# Mutations in a minibinder against mitochondrial monothiol glutaredoxin-5

The target was mitochondrial monothiol glutaredoxin-5 from Chytridiomycetes.

Target sequence: MNPSRNLFRLSSRVTAFSPIRTQAPIVWRRNLSDELKSKIDKAVKEHDVLVFMKGNKEAPQCGFSRAVVQVLQIQGVQDFKTVNVLADDEVRAGIKEYTSWPTIPQVFVKGEFVGGCDIMINMHQSGELDQLLRDKGVIKAEQGEQGTEAA

Starting binder sequence: MSAEEMRAVLRELRALAGDDPELDQALDVAEYFVDRGPERVKDPRLRRIIRRGLRRFEELYERYGDDPEAFLREFKRAFGRAHREWMEAMAAAQ

In silico complex, binder last:
Amino acid sequence: MNPSRNLFRLSSRVTAFSPIRTQAPIVWRRNLSDELKSKIDKAVKEHDVLVFMKGNKEAPQCGFSRAVVQVLQIQGVQDFKTVNVLADDEVRAGIKEYTSWPTIPQVFVKGEFVGGCDIMINMHQSGELDQLLRDKGVIKAEQGEQGTEAA
Amino acid sequence: MSAEEMRAVLRELRALAGDDPELDQALDVAEYFVDRGPERVKDPRLRRIIRRGLRRFEELYERYGDDPEAFLREFKRAFGRAHREWMEAMAAAQ
């Protein structure tokens, strides 16, 4: 028989401290602090491609994060940066609030949120991702072309 | 259930999730719903999705709290649906 009963029942109300508040607003309201928002804004603008993911580029810890890494590598994006949300719970919650997107991974190109795994795969298959990356100057044609400045 | 109790259950579910990417994604959605809460969402469609998801989570815990396999199965189904509804609602806002 499985002795794993009650793994999901949280009934430990042993009060070593007295949480006399019946409803703490902080439990339901995770405001994205101005400081964290500023850090996220700066990070996504400092890099051509920034990916908030589970794990890192070399060892993704989620199949969806792995799929995004693979799509970017297929597209020839060699120098994309990653943020491992498993290392920081505030960043993990904050990035979801920043984008209003509930899942990881989340991909930014030139400071703009592009999407998660589903969107990246769809754009890859349709050719829209290739076009976006070229239009933003992130990748260039095999001829060495990139978004050449007309000025 | 309180948000703290829900987070604790979600941590236990995450530990049991293994390598199932759809379950991992469902857990992401549920964590977002618990962290965000419906009161901070102005769009009525998105707010309704959160309220229904949190209510379903409580129902699943009540019904399947002693049956981890059934809980994970029904949880994945419920929050997979919530994820699709969220994507559709976000796309319609474009």
């Amino acid at each position: 028989m499985n002795p794993s009963r009650n793994l999901f029942r949280l009934s430990s109300r042993v009060t070593a401290f007295s949480p006399i508040r019946t409803q703490a607003p902080i439990v339901w309201r995770r405001n994205l602090s101005d400081e964290l928002k500023s850090k996220i804004d700066k990070a996504v603008k400092e890099h051509d491609v920034l990916v908030f993911m589970k794990g890192n580029k070399e060892a993704p810890q989620c199949g969806f994060s792995r799929a995004v890494v693979q799509v970017l590598q297929i597209q020839g994006v060699q120098d994309f940066k990653t943020v491992n949300v498993l290392a920081d719970d505030e960043v993990r919650a904050g990035i979801k609030e920043y984008t209003s997107w509930p899942t990881i991974p989340q991909v930014f190109v030139k400071g703009e949120f592009v999407g998660g795994c589903d969107i990246m795969i769809n754009m890859h298959q349709s050719g829209e991702l290739d076009q976006l990356l070229r239009d933003k100057g992130v990748i260039k044609a095999e001829q060495g072309e990139q978004g050449t400045e007309a000025a | 259930m309180s948000a703290e109790e829900m987070r604790a259950v979600l941590r236990e579910l995450r530990a049991l999730a293994g390598d199932d990417p759809e379950l991992d994604q469902a857990l992401d959605v549920a964590e977002y719903f618990v962290d965000r809460g419906p009161e901070r969402v102005k769009d009525p469609r998105l707010r309704r999705i959160i309220r229904r998801g949190l209510r379903r989570f409580e129902e699943l815990y009540e019904r399947y709290g002693d049956d981890p396999e059934a809980f994970l199965r029904e949880f994945k189904r419920a929050f997979g649906r919530a994820h699709r509804e969220w994507m559709e609602a976000m796309a319609a806002a474009q």

However plausible, the structures and binding effects described here were all predicted, not measured.

## E to K at position 12, P to Q at 21, D to E at 28

With these mutations, predicted binding came out weaker than for the starting design, which remained the baseline. In that baseline, binder E12 lay against target F8, and P21 against target F64. D28, in binder helix 2, formed salt bridges with target K54 and R92 and a hydrogen bond to the backbone of target I104. A longer glutamate may have fitted this network poorly, but the mutant could not be placed reliably and no mutation was tested alone.

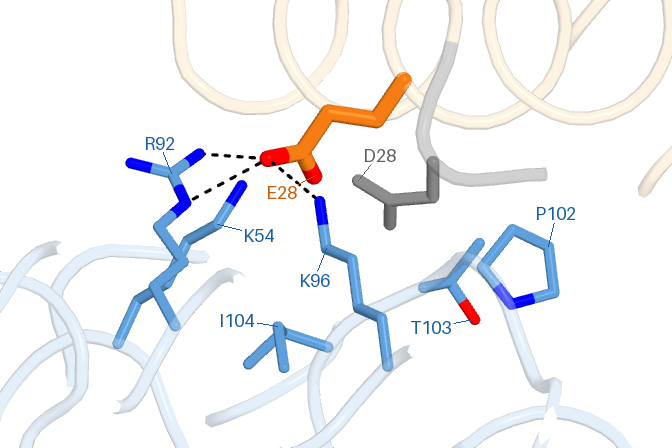
D to E at position 28 near target K54, R92 and I104, with the old side chain gray, the new one orange and target residues blue. Here and below, any dashes link polar atoms that lie close in one sampled model; the text counts only contacts that most of the models share.

## G to I at position 37

Status of I37: predicted affinity diminished versus the baseline, and glycine stayed. This binder loop residue had no stable contact with the target, and the mutant's binding mode was uncertain, so contacts did not explain the loss. The loop may have needed glycine's backbone freedom.

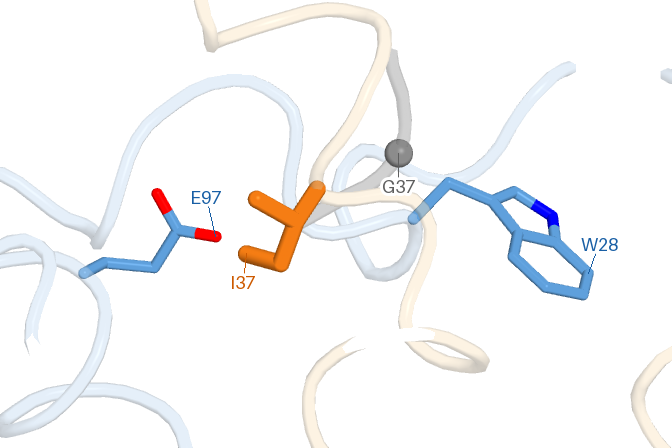
G to I at position 37, with target W28 and E97.

## Q to R at position 25, Y to R at 32, F to L at 33

This triple mutant looked like a large step backward in predicted binding and was dropped. Binder Q25 had rested on target F64 and T103, and Y32 on target K96, S100 and P102, while F33 had no lasting target partner. No dependable complex emerged. Arginines may have been unwelcome near target K96, although the individual effects could not be separated.

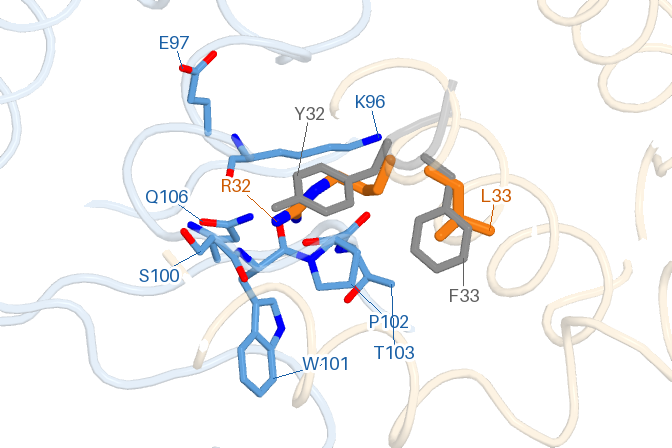
Y to R at position 32 and F to L at 33, overlaid on the baseline pose near target K96, S100 and P102.

## Y to G at position 32

With G32, computed binding came out far weaker than for the baseline, so tyrosine was kept. Glycine removed the ring that had covered target K96, S100 and P102, and the binder no longer docked convincingly. Lost packing and glycine's tendency to destabilize helices were both plausible causes.

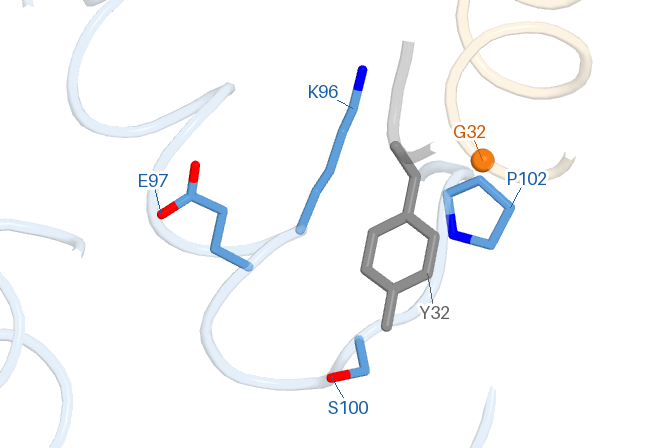
Y to G at position 32, with target K96, S100 and P102.

## E to R at position 62

Status of R62: predicted affinity retained, with the baseline unchanged. Binder E62, in helix 3, had made a backbone hydrogen bond to target R9, whereas arginine found no regular partner. Elsewhere, binder R36 met target E97 and binder M90 met target S100. The lost bond was apparently either dispensable or offset.

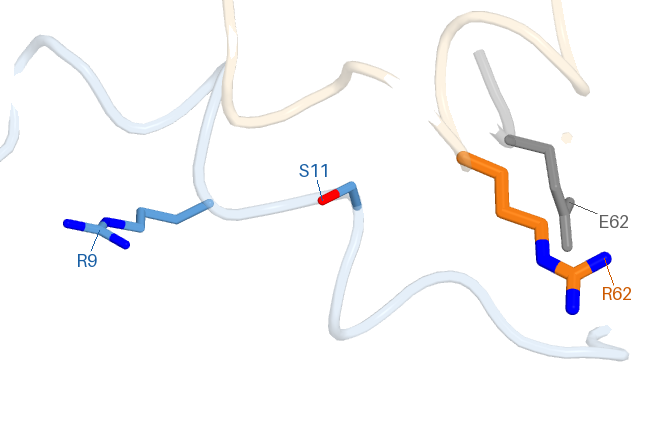
E to R at position 62, with target R9 and S11.

## L to V at position 13, Y to L at 32, M to R at 90

This mutant looked like a major setback in the predictions and was discarded. Binder L13 had packed against target F8, Y32 against target K96, S100 and P102, and M90 against target W101. Smaller or charged side chains may have covered these surfaces less well, but there was no trustworthy structure to check.

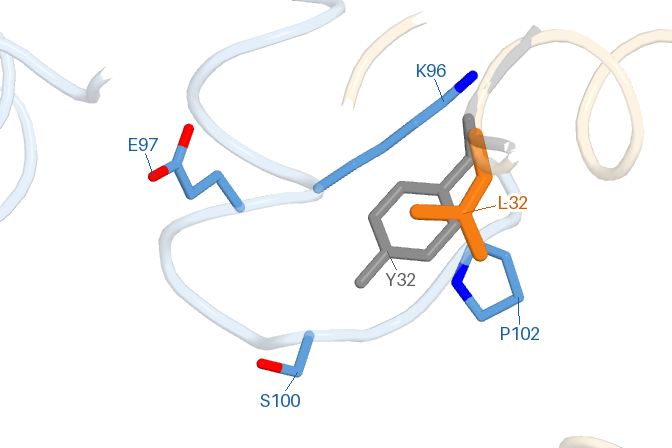
Y to L at position 32, overlaid on the baseline pose near target K96, S100 and P102.

## H to Y at position 83

With Y83, predicted binding came out stronger, and this design became the baseline. In binder helix 4, histidine had touched target T103. Tyrosine kept that contact, extended the packing to target P102 and D118, and hydrogen-bonded to D118. Its larger ring and terminal hydroxyl probably let it cover the proline while reaching the carboxylate.

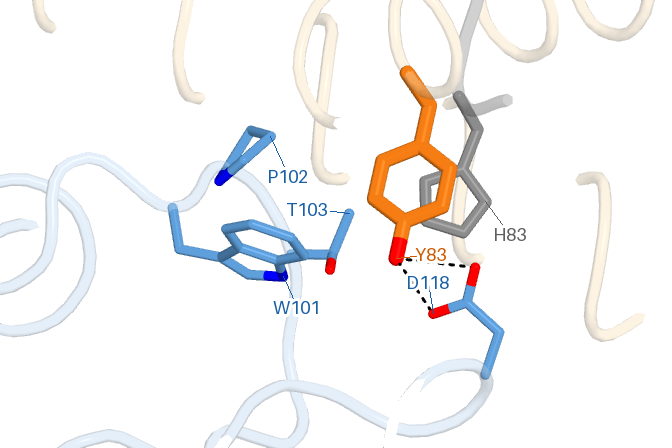
H to Y at position 83, with target P102, T103 and D118.

## D to Y at position 28

Status of Y28: modelled affinity sharply diminished versus the baseline, so aspartate stayed. Binder D28 had paired with target K54 and R92 while also engaging target K96, T103 and I104. The mutant had no reliable placement. A bulky neutral ring presumably could neither balance those charges nor fit the same space.

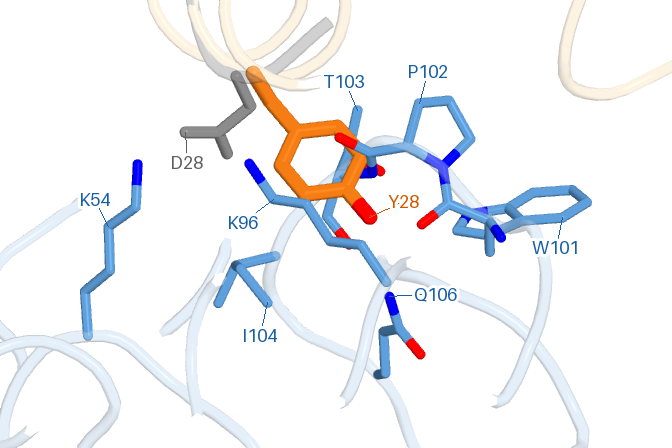
D to Y at position 28, overlaid on the baseline pose near target K54, K96, T103 and I104.

## E to R at position 62, alongside Y83

The R62 mutant looked like a wash in predicted binding and was not adopted. In this background, neither side chain at binder position 62 held a target contact. Binder E4 gained packing against target I26, while binder A3 lost target W28, with little apparent net effect.

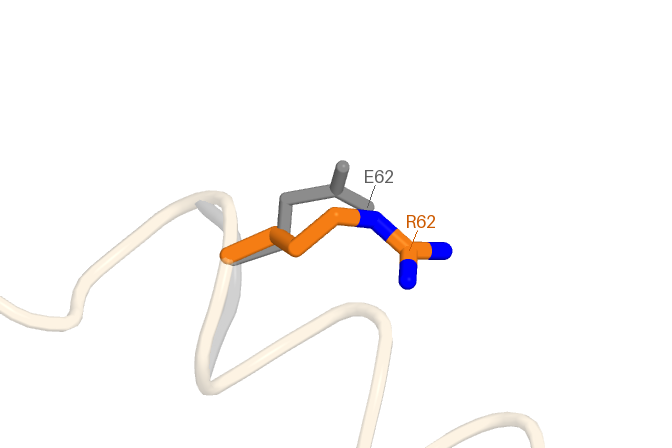
E to R at position 62, with the old binder overlaid on the new pose and no target residue near enough to draw.

## A to V at position 3, Q to E at 25, Y to W at 83

With these mutations, computed binding came out far weaker, and the baseline stood. Binder A3 had touched target W28, Q25 had lain on target F64 and T103, and Y83 had bonded to target D118. Losing the hydroxyl or putting a charge beside target F64 could have hurt, but the mutant's pose was too uncertain to tell.

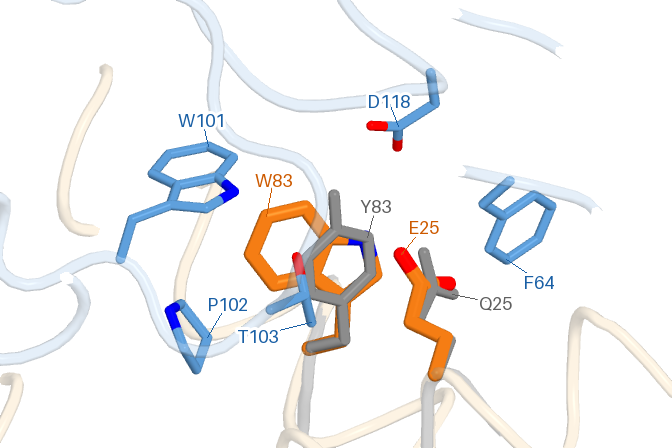
Y to W at position 83 and Q to E at 25, overlaid on the baseline pose near target F64, T103 and D118.

## R to E at position 36, D to N at 43, M to R at 87

Status of this combination: predicted affinity improved, and all three mutations entered the baseline. Binder R87 kept methionine's packing against target W101 and added a salt bridge to target D118, a natural role for a long side chain with a positive tip. Binder R36 had only grazed target S100, and E36 now sat near the like-charged target E97. Binder loop position 43 made no consistent contact before or after. R87 seemed the likeliest contributor, but the pose also shifted and this design did not isolate it.

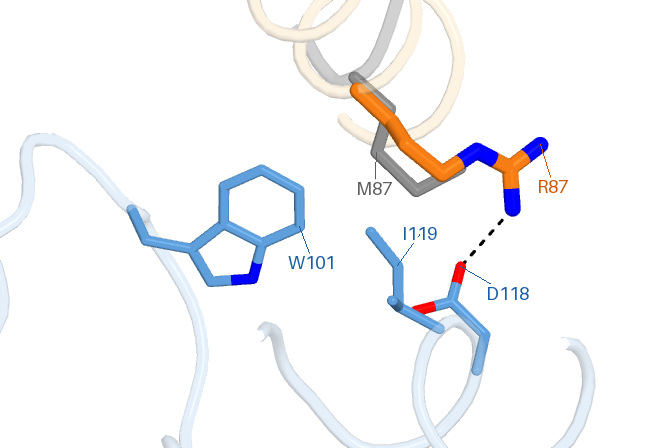
M to R at position 87, with target W101, D118 and I119.

## L to R at position 46

The R46 mutant looked like an improvement in predicted binding and was carried forward. Leucine, in binder helix 3, had made no persistent target contact, and arginine merely brushed target S100. So slight a contact did not explain the gain.

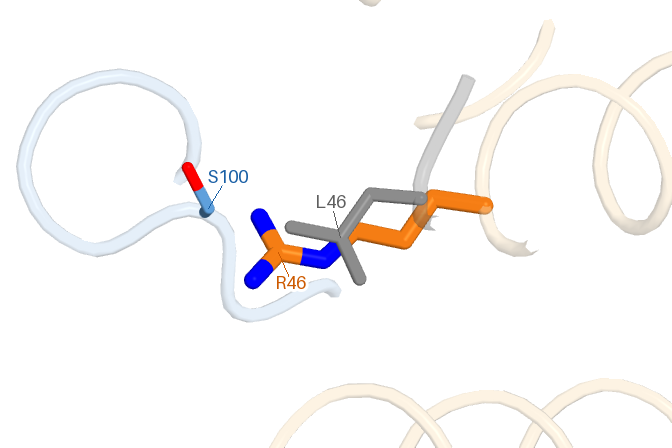
L to R at position 46, with target S100.

## R to M at position 87

With M87 restored, predicted binding came out far weaker than for the baseline, so arginine stayed. Methionine still lay against target W101, but the salt bridge to target D118 was gone. Binder L13 and F71 also lost target F8, and binder Y61 lost its bond to the backbone of target L10. This reversion isolated the value of R87 in this background, probably arising from its charge pairing.

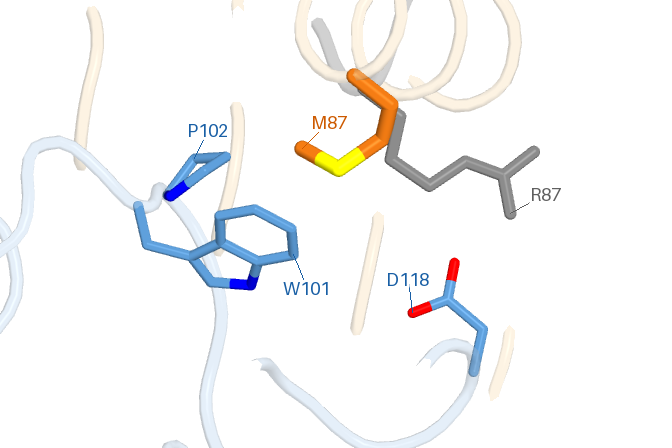
R to M at position 87, with target W101, P102 and D118.

## D to E at position 66

Status of E66: computed affinity retained, and the baseline was kept. This binder loop residue exchanged a salt bridge with target R9 for packing against target N6. Binder D24 lost its packing with target K54, and binder Y61 its bond to target L10. The R9 salt bridge therefore seemed nonessential.

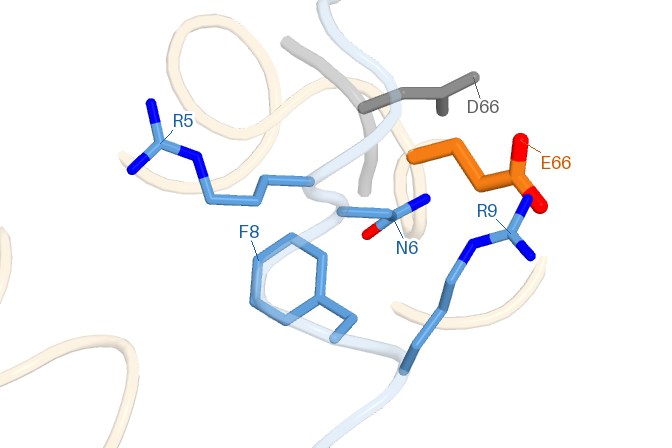
D to E at position 66, with target N6 and R9.

## E to S at position 4, D to K at 35, Y to L at 61

This mutant looked like a step backward in predicted binding and was set aside. Binder positions 4 and 35 had marginal contacts at most. Binder Y61, however, had packed against target F8 and L10 and hydrogen-bonded to the backbone of target F8, R9 and L10. Leucine, with no ring or hydroxyl, kept none of this. The binder shifted, separating its L13 from target F8, Q25 from target T103 and Y83 from target P102. Losing Y61 was the likeliest cause, though it was not tested alone.

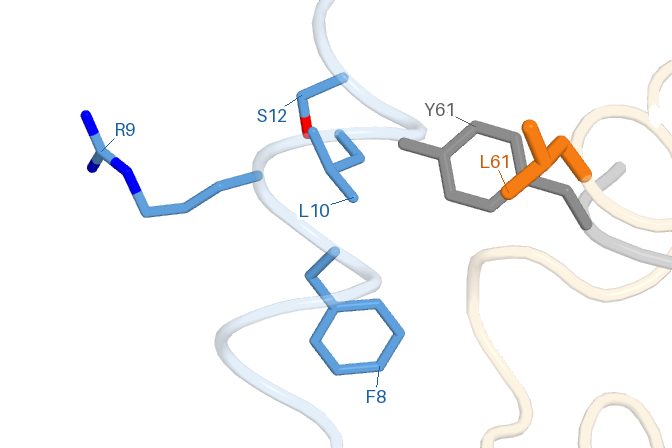
Y to L at position 61, with target F8, R9 and L10.

## A to G at position 3

With G3, modelled binding came out about equal to the baseline, which stayed in place. Alanine, at the start of binder helix 1, had only skimmed target I26, and glycine made no lasting contact. Binder Y61 also let go of target L10, suggesting some slack at this edge of the interface.

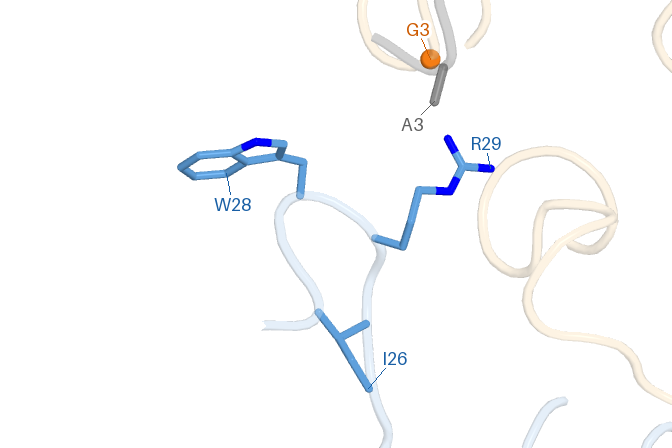
A to G at position 3, with target I26, W28 and R29.

## E to D at position 5, P to E at 21, Y to W at 32

Status of this combination: predicted affinity greatly diminished, and the baseline held. The shorter binder D5 lost target L10. Binder position 21 traded target F64 for contact with target C62 and a bond to the backbone of target G63, and binder E12 gained target L7. Binder W32 kept tyrosine's partners, but D24 lost its packing with target K54, and D28 lost target T103 and its bond to target I104. Disturbance around D28 may have outweighed the new contacts, though no single mutation could be blamed.

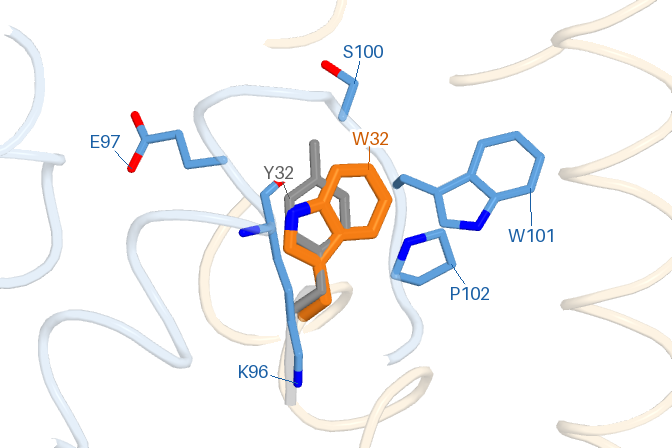
Y to W at position 32, with target K96, S100 and P102.

## The final design and what the target favored

The best design carried R to E at position 36, D to N at 43, L to R at 46, H to Y at 83 and M to R at 87. It was predicted to bind far better than the start, with a confidently modelled interface.

Final binder sequence: MSAEEMRAVLRELRALAGDDPELDQALDVAEYFVDEGPERVKNPRRRRIIRRGLRRFEELYERYGDDPEAFLREFKRAFGRAYREWREAMAAAQ

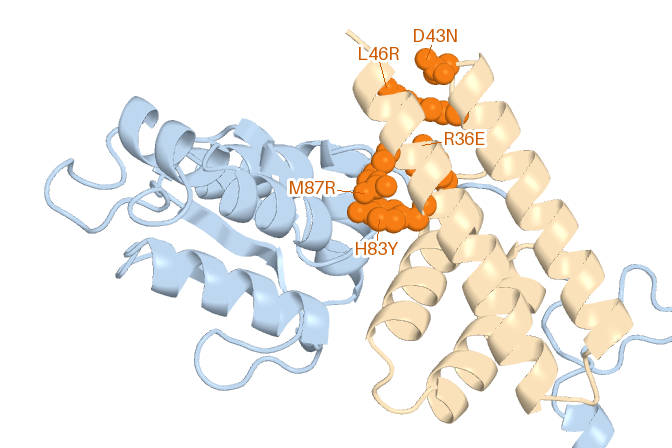
The final complex, with the target pale blue, the binder pale orange and side chains that differ from the start as orange spheres.

In binder helix 2, the predictions favored a short acid at position 28, flanked by D24 and E31, facing target K54, R92 and K96. They also favored tyrosine at 32, over target K96, S100 and P102. In helix 4, they favored tyrosine at 83 and arginine at 87, which combined packing along target W101 to T103 with polar bonds to target D118. Around target F8 and L10, the modelled interface used nonpolar binder residues such as L13 and F71, together with the ring and hydrogen bonds of Y61. Binder R46 and G37 were preferred for reasons the contacts left unclear.

The predictions argued against glycine at 32, tyrosine at 28 and removing the charge at 87. Every other replacement at 28 or 32 also fared worse, though always alongside other mutations. Binder positions 3, 62 and 66 tolerated the mutations tried but offered no predicted gain.